# Mutating a minibinder against Caulobacter CheE

The target is the CheE protein from Caulobacter.

Target sequence: MTTSRLTRFVDLPGGIDIRTALVRAQANAEAYRGSALELIDQAIEALIVAGEDVDAATAARLAETIRSLAGMFELATLEQSAASLCDMVRALVERGAWDSRAVWVNIRALKIIRQHGDSENLQEVLEGLRRLGARAAAGRQT

Starting binder sequence: MKNFFSFFPPRERKKLERMLEKVQKKPDPEDIIELLRYAYRFIRRLVRARDRDIDDKLLRRLFLIVFEWIFERIRKKRRRR

Predicted starting complex, target first:
Amino acid sequence: MTTSRLTRFVDLPGGIDIRTALVRAQANAEAYRGSALELIDQAIEALIVAGEDVDAATAARLAETIRSLAGMFELATLEQSAASLCDMVRALVERGAWDSRAVWVNIRALKIIRQHGDSENLQEVLEGLRRLGARAAAGRQT
Amino acid sequence: MKNFFSFFPPRERKKLERMLEKVQKKPDPEDIIELLRYAYRFIRRLVRARDRDIDDKLLRRLFLIVFEWIFERIRKKRRRR
């Protein structure tokens, strides 16, 4: 089916059983989890240091870095928060009117979410970020 | 073993090949993570273009298959020279 077609695009080394390959890949990737978390923390700190003066290109690059790393290591809440910042930056660039306060709210949310992990309170924060992003994409009528 | 990068458009394939060569010469953890991240972004895009409803579990399995291919290429190069 669809999964089978994608699997055929990737040759497994040495004819290794796919289950064995997945276990090995999981273990190898886990060795880089600590380094990935350090890079996430560095990216969040760079965003905080730049503050409300962060430019669109820098914000987009760092947000995507956090989004990708979080997704690679199954940090779902952090990935969603980083995606909200990505969407915010894209919407503001497309609108041609940068809103540093909206971007800053998203940056602060990243730090909070990184610090607090899987708290159920974070889902309400994520929903607020999604609504803020939707306003940015739609623009305000007059 | 076929070249996994042949599934990428030429521009992305060239970048992946350069990143792999850099890691093969010097396996720096940050460079390895960047290579994996670049491949992850492409796989995510590919999967989403084919089926927006594909769950994260499938995306994870595809990602791990690609990771194992990359790790084997790094190990193979180091063993040969």

All structures and binding effects described here are predictions, and none has been measured.

## The binder's second helix and its neighbors

What does R37K do in the binder's second helix?

It is predicted to weaken binding. The arginine lies across target T65, S68, L69 and M72. Lysine keeps the charge and adds a hydrogen bond to T65, but no longer reaches M72. The broad, flat tip of arginine may cover this patch better. The starting design remains the running best.

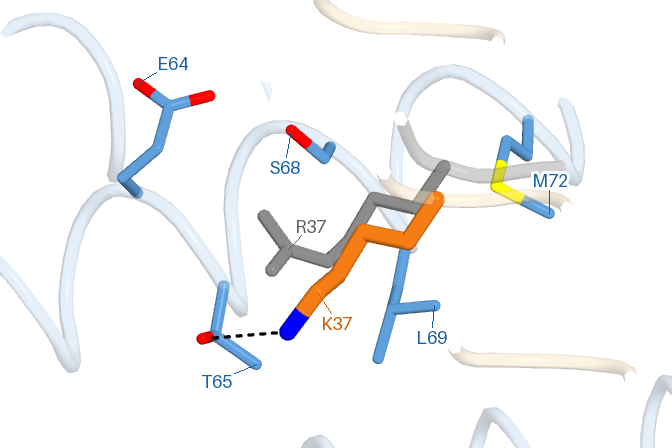
Binder R37K near target T65, S68, L69 and M72, with the old side chain gray, the new one orange and target residues blue. Throughout, dashed lines are the polar contacts of just the one model drawn; only those that persist from model to model count as bonds in the text.

How does a mutant with L58M and F71L, both in the third helix, compare?

Computed binding is about the same, so neither is kept. Binder L58 only grazes target T3, and methionine finds no lasting partner. Leucine at 71 rests against target N28 and Y32 just as phenylalanine does, suggesting that an aromatic ring is not essential there.

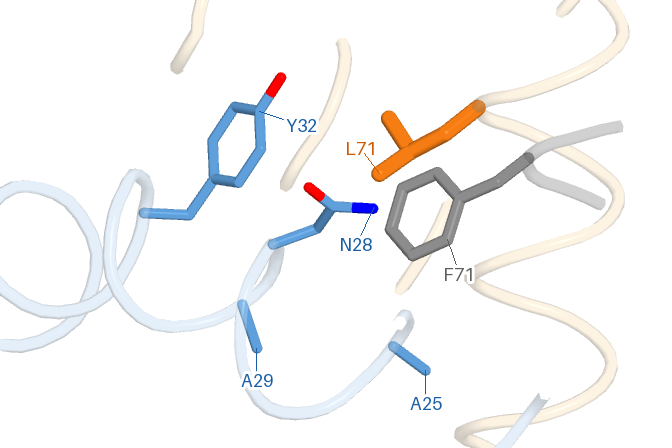
Binder F71L beside target A25, N28, A29 and Y32.

What happens when L36V in the second helix accompanies R75V in the third?

The pair is strongly disfavored by the calculation. Binder L36 brushes target M72, binder R75 sits near the like-charged target R24, and neither valine holds a contact. Binder Y40 also loses target S68. These small changes hardly explain so large a drop. Valine's low helix propensity could contribute, but neither mutation can be singled out.

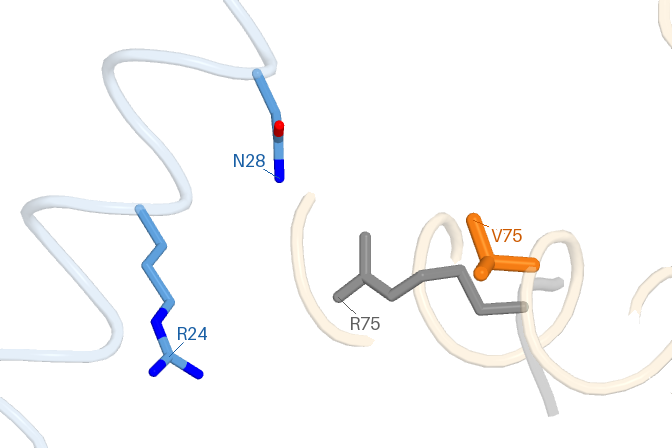
Binder R75V near target R24 and N28.

What comes of combining I32F and R44Y in the second helix?

Predicted binding hardly moves, and the starting design stays. Phenylalanine at 32 meets target Y32, as isoleucine does. Binder R44 forms a salt bridge with target E64 but also lies near the positive target R67. Tyrosine gives up both attraction and repulsion, which may roughly cancel, and only skims R67.

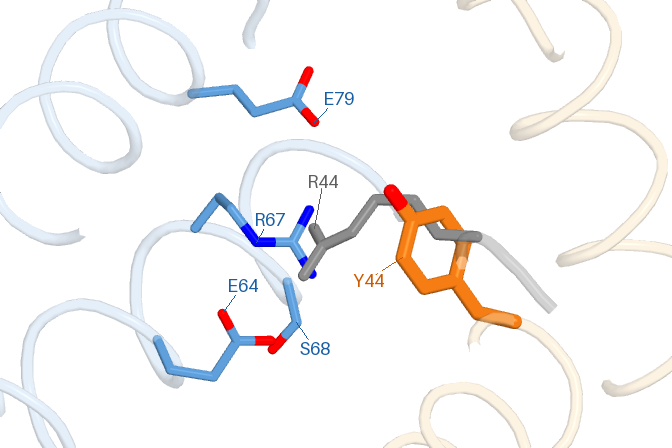
Binder R44Y among target E64, R67, S68 and E79.

How does M1F, in the N-terminal loop, fare with R37T?

This mutant is a poorer predicted binder. Position 1 exchanges its contact with target P13 for a faint one with D11. The short threonine at 37 loses target T65 and only grazes S68, L69 and M72. Reduced coverage of that patch is a plausible cause, though M1F may share responsibility.

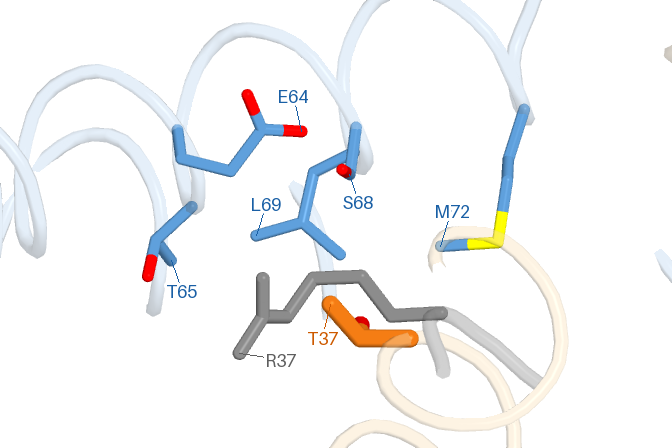
Binder R37T facing target T65, S68, L69 and M72.

What about R37Q alone?

Computed binding goes down. Glutamine touches target L69 and M72 and hydrogen-bonds to S68, but loses the packing against T65 and S68. As with lysine, a new hydrogen bond apparently cannot make up for covering less of the patch. Arginine stays.

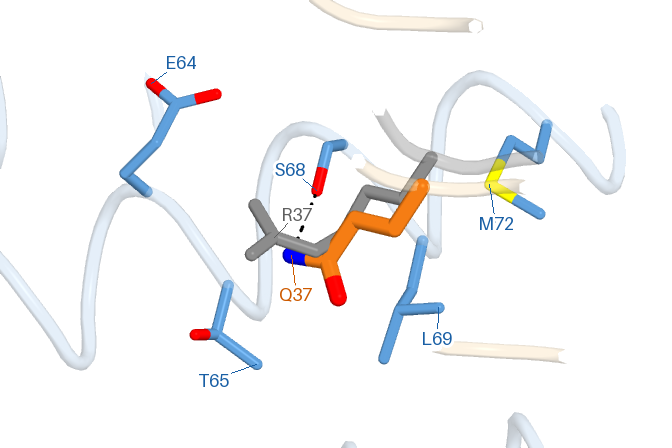
Binder R37Q facing target T65, S68, L69 and M72.

What follows from Y40H in the second helix plus F71Y in the third?

The combination is predicted to weaken binding greatly and is dropped. Binder Y40 ordinarily lies over target S68, G71 and M72, and binder F71 against target N28 and Y32. The mutant cannot be placed reliably, so its contacts are unknown. Either the smaller, more polar ring at 40 or the added hydroxyl at 71 could be responsible.

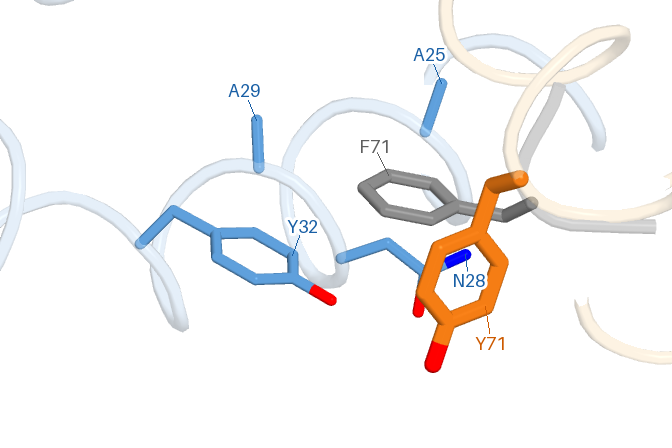
Binder F71Y with target A25, N28, A29 and Y32.

## Around target residues 21 to 32

What is the effect of K2R in the loop together with E68D in the third helix?

The pair is favored by the calculation and becomes the running best. Position 2 loses its contact with target D11. Aspartate at 68 keeps the salt bridge to target R24, but nestles against A21 instead of P13 and R24, while binder E72 gains packing against R24. The shorter acid may fit this spot more neatly, although the two mutations are not tested separately.

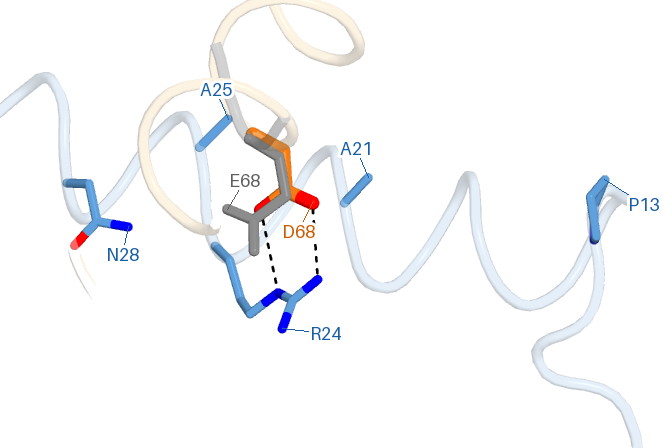
Binder E68D near target P13, A21, R24 and A25.

With those two in place, what does I32L do?

It is computed to be unfavorable, so isoleucine stays. Both side chains lean on target Y32, and the contacts do not explain the difference. Since phenylalanine was tolerated here in a double mutant, the cause may be a detail of shape rather than size.

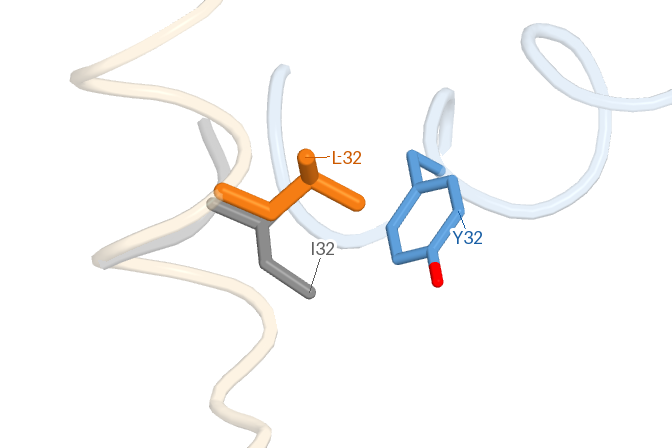
Binder I32L beside target Y32.

How does the third helix respond to F67V?

The mutation is predicted to strengthen binding and joins K2R and E68D in the running best. Phenylalanine reaches target M72, whereas valine sits against target A25. Binder F4 also gains a contact with target L12. A compact hydrophobic side chain may let the helix settle more comfortably against the alanine's small methyl group.

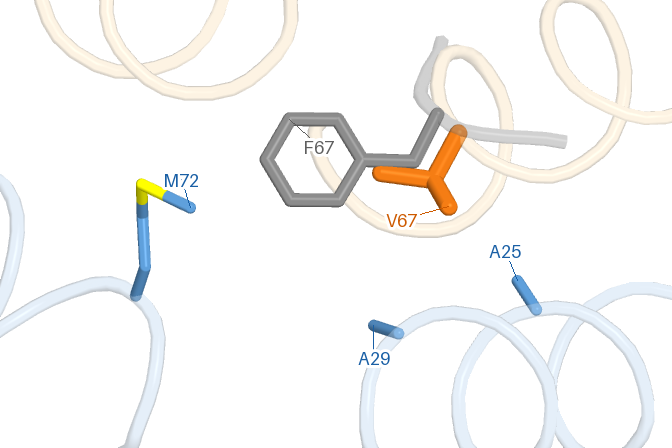
Binder F67V near target A25, A29 and M72.

## The target's N-terminal stretch and the flanking contacts

What do N3H in the loop and R50E in the second helix achieve?

Computed binding is essentially level, and neither is adopted. Histidine at 3 brushes target F9, where asparagine has no steady partner. Binder R50 only grazes target L6, while glutamate lies along target S4, R5 and L6 and pairs with R5's positive charge. Those gains may be offset as binder F4 loses target L12 and binder E72 loses its packing against target R24.

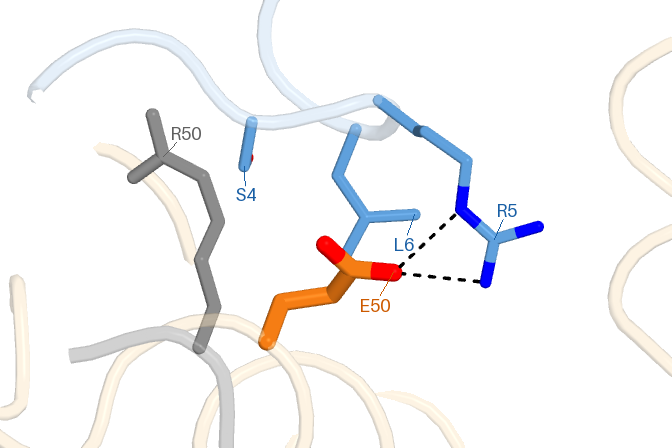
Binder R50E beside target S4, R5 and L6.

How do S6G in the loop and I65L in the third helix fare?

The calculation shows no clear preference, leaving the running best as it is. Glycine removes binder S6's faint contact with target R5. At 65, isoleucine touches target V10 and I18, while leucine turns to target L22, seemingly an even exchange of hydrophobic partners.

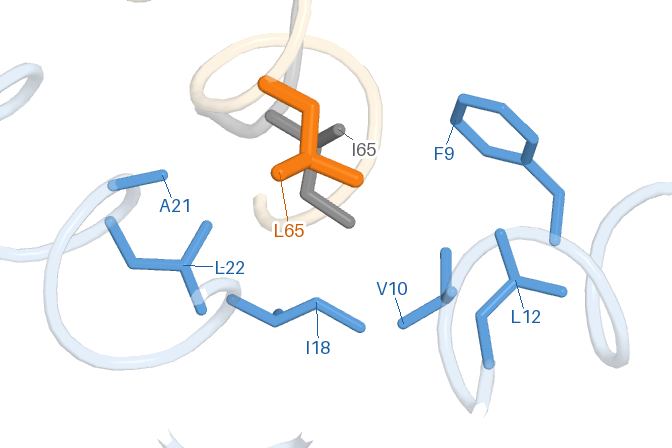
Binder I65L among target V10, I18 and L22.

What does R41Q do in the second helix?

Predicted binding is little changed, and the mutation is not kept. Binder R41 touches target E64 and S68 and forms a salt bridge with E64. Glutamine retains only the packing against E64, and binder R37 loses a hydrogen bond to target S68. The bridge appears dispensable, perhaps because binder R44 also pairs with E64.

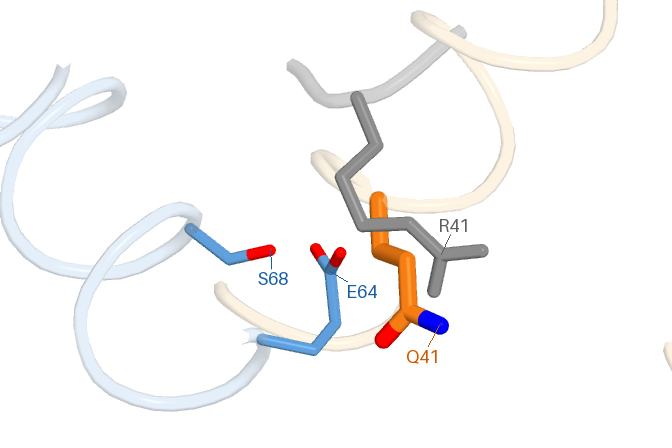
Binder R41Q beside target E64 and S68.

And L46V, further along that helix?

It is computed to be roughly neutral and is set aside. Leucine reaches target L6, but the shorter valine does not, and binder L62 also loses target F9. These hydrophobic contacts seem to contribute little.

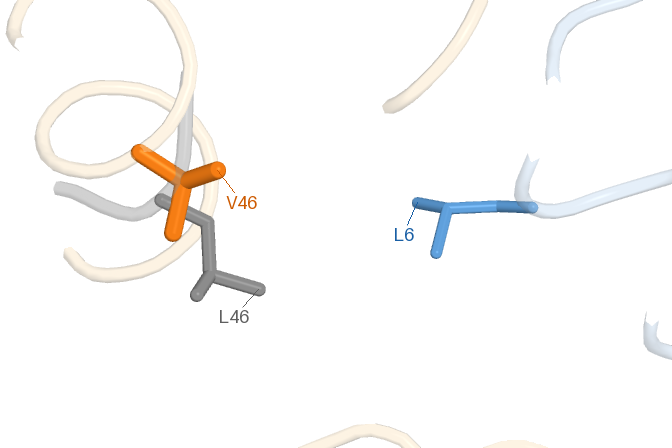
Binder L46V near target L6.

What does I65L do by itself?

Computed binding holds steady, so isoleucine remains. The side chain again trades target V10 and I18 for L22, this time with no changes elsewhere. The hydrophobic patch evidently accommodates either isomer.

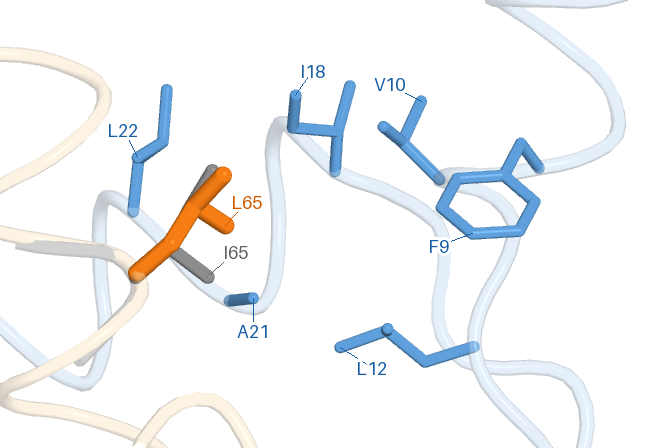
Binder I65L with target V10, I18, A21 and L22.

What if the loop mutation F7D accompanies I65L?

The mutant is about as good a predicted binder as the running best and does not replace it. Binder F7 lies against target R5 and F9, with a backbone hydrogen bond to R5. Aspartate keeps none of this, despite R5's opposite charge, while leucine at 65 again meets target L22. Since I65L alone is neutral, F7's contacts appear to matter little.

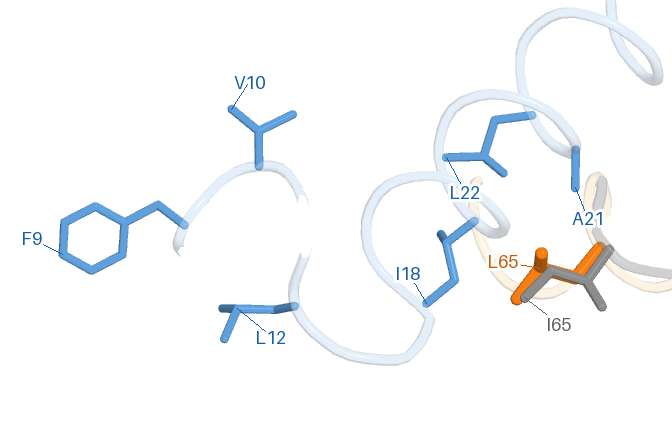
Binder I65L near target F9, V10, I18 and L22.

## Contacts from both binder helices

How does R44H in the second helix fare with V66M in the third?

The calculation rates the pair about even with the running best, which stands. Histidine loses the salt bridge to target E64 as well as the packing and repulsion at target R67, echoing tyrosine at this position. Methionine loses binder V66's contact with target F9, while binder L58 picks up target L6. Neither original side chain looks essential.

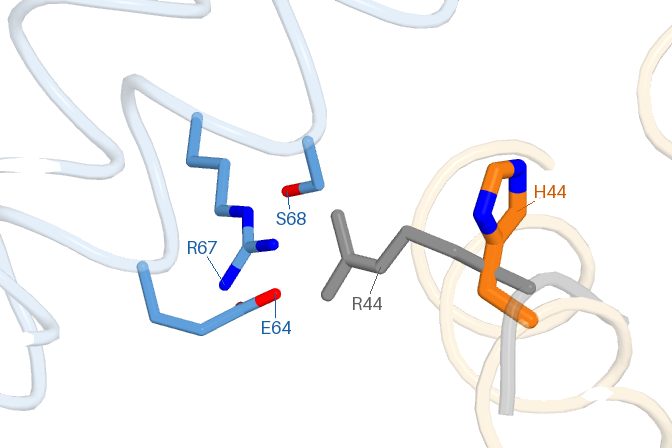
Binder R44H near target E64, R67 and S68.

What results from R37H combined with D68H?

Predicted binding stays much the same, and neither is carried forward. Histidine at 37 preserves arginine's contacts with target T65, S68, L69 and M72, including the hydrogen bond to S68, which fits the idea that coverage matters more than charge. Histidine at 68 keeps target A21 but loses the salt bridge to R24. The pose also shifts, with binder I33 gaining target M72 and F73 and binder F4 losing target F9 and L12, so gains and losses may mask each other.

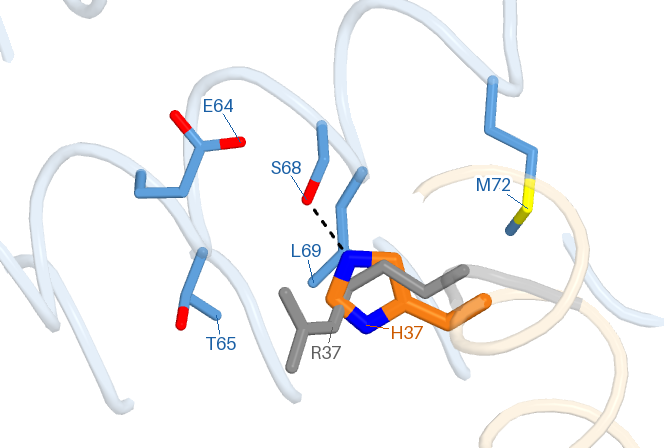
Binder R37H facing target T65, S68, L69 and M72.

## What CheE wants from a binder

The best design overall carries K2R, E68D and F67V. It is a far better predicted binder than the starting design, and its interface is modelled with confidence.

Final binder sequence: MRNFFSFFPPRERKKLERMLEKVQKKPDPEDIIELLRYAYRFIRRLVRARDRDIDDKLLRRLFLIVVDWIFERIRKKRRRR

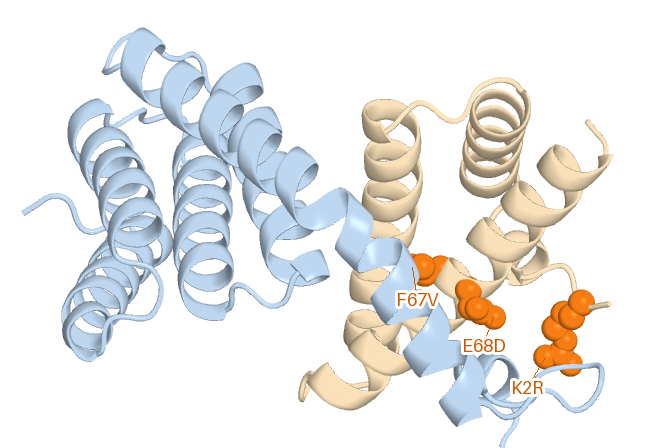
The whole final complex, with the target pale blue, the binder pale orange and the side chains that differ from the start as orange spheres.

On the second helix, the predictions favor a residue at 37 that covers target T65, S68, L69 and M72 together. Arginine does so, as does histidine in one double mutant, whereas lysine, glutamine and probably threonine are best avoided. Binder Y40 and L36 also meet target M72, while binder I32 and I33 lie against target Y32. Isoleucine is preferred to leucine at 32.

On the third helix, the predictions favor a small hydrophobic residue at 67, with valine against target A25. Aspartate at 68, beside target A21 and R24, is favored together with K2R, though its salt bridge may not be essential. Phenylalanine or leucine at 71 suits target N28 and Y32, and either isoleucine or leucine serves at 65.

Binder positions 7, 41, 44, 46 and 66 tolerate lost contacts with little computed effect, and adding a salt bridge at 50 brings no clear gain. The pairs most to avoid are L36V with R75V and Y40H with F71Y, both strongly disfavored by the calculation, although the responsible mutation in each remains unknown.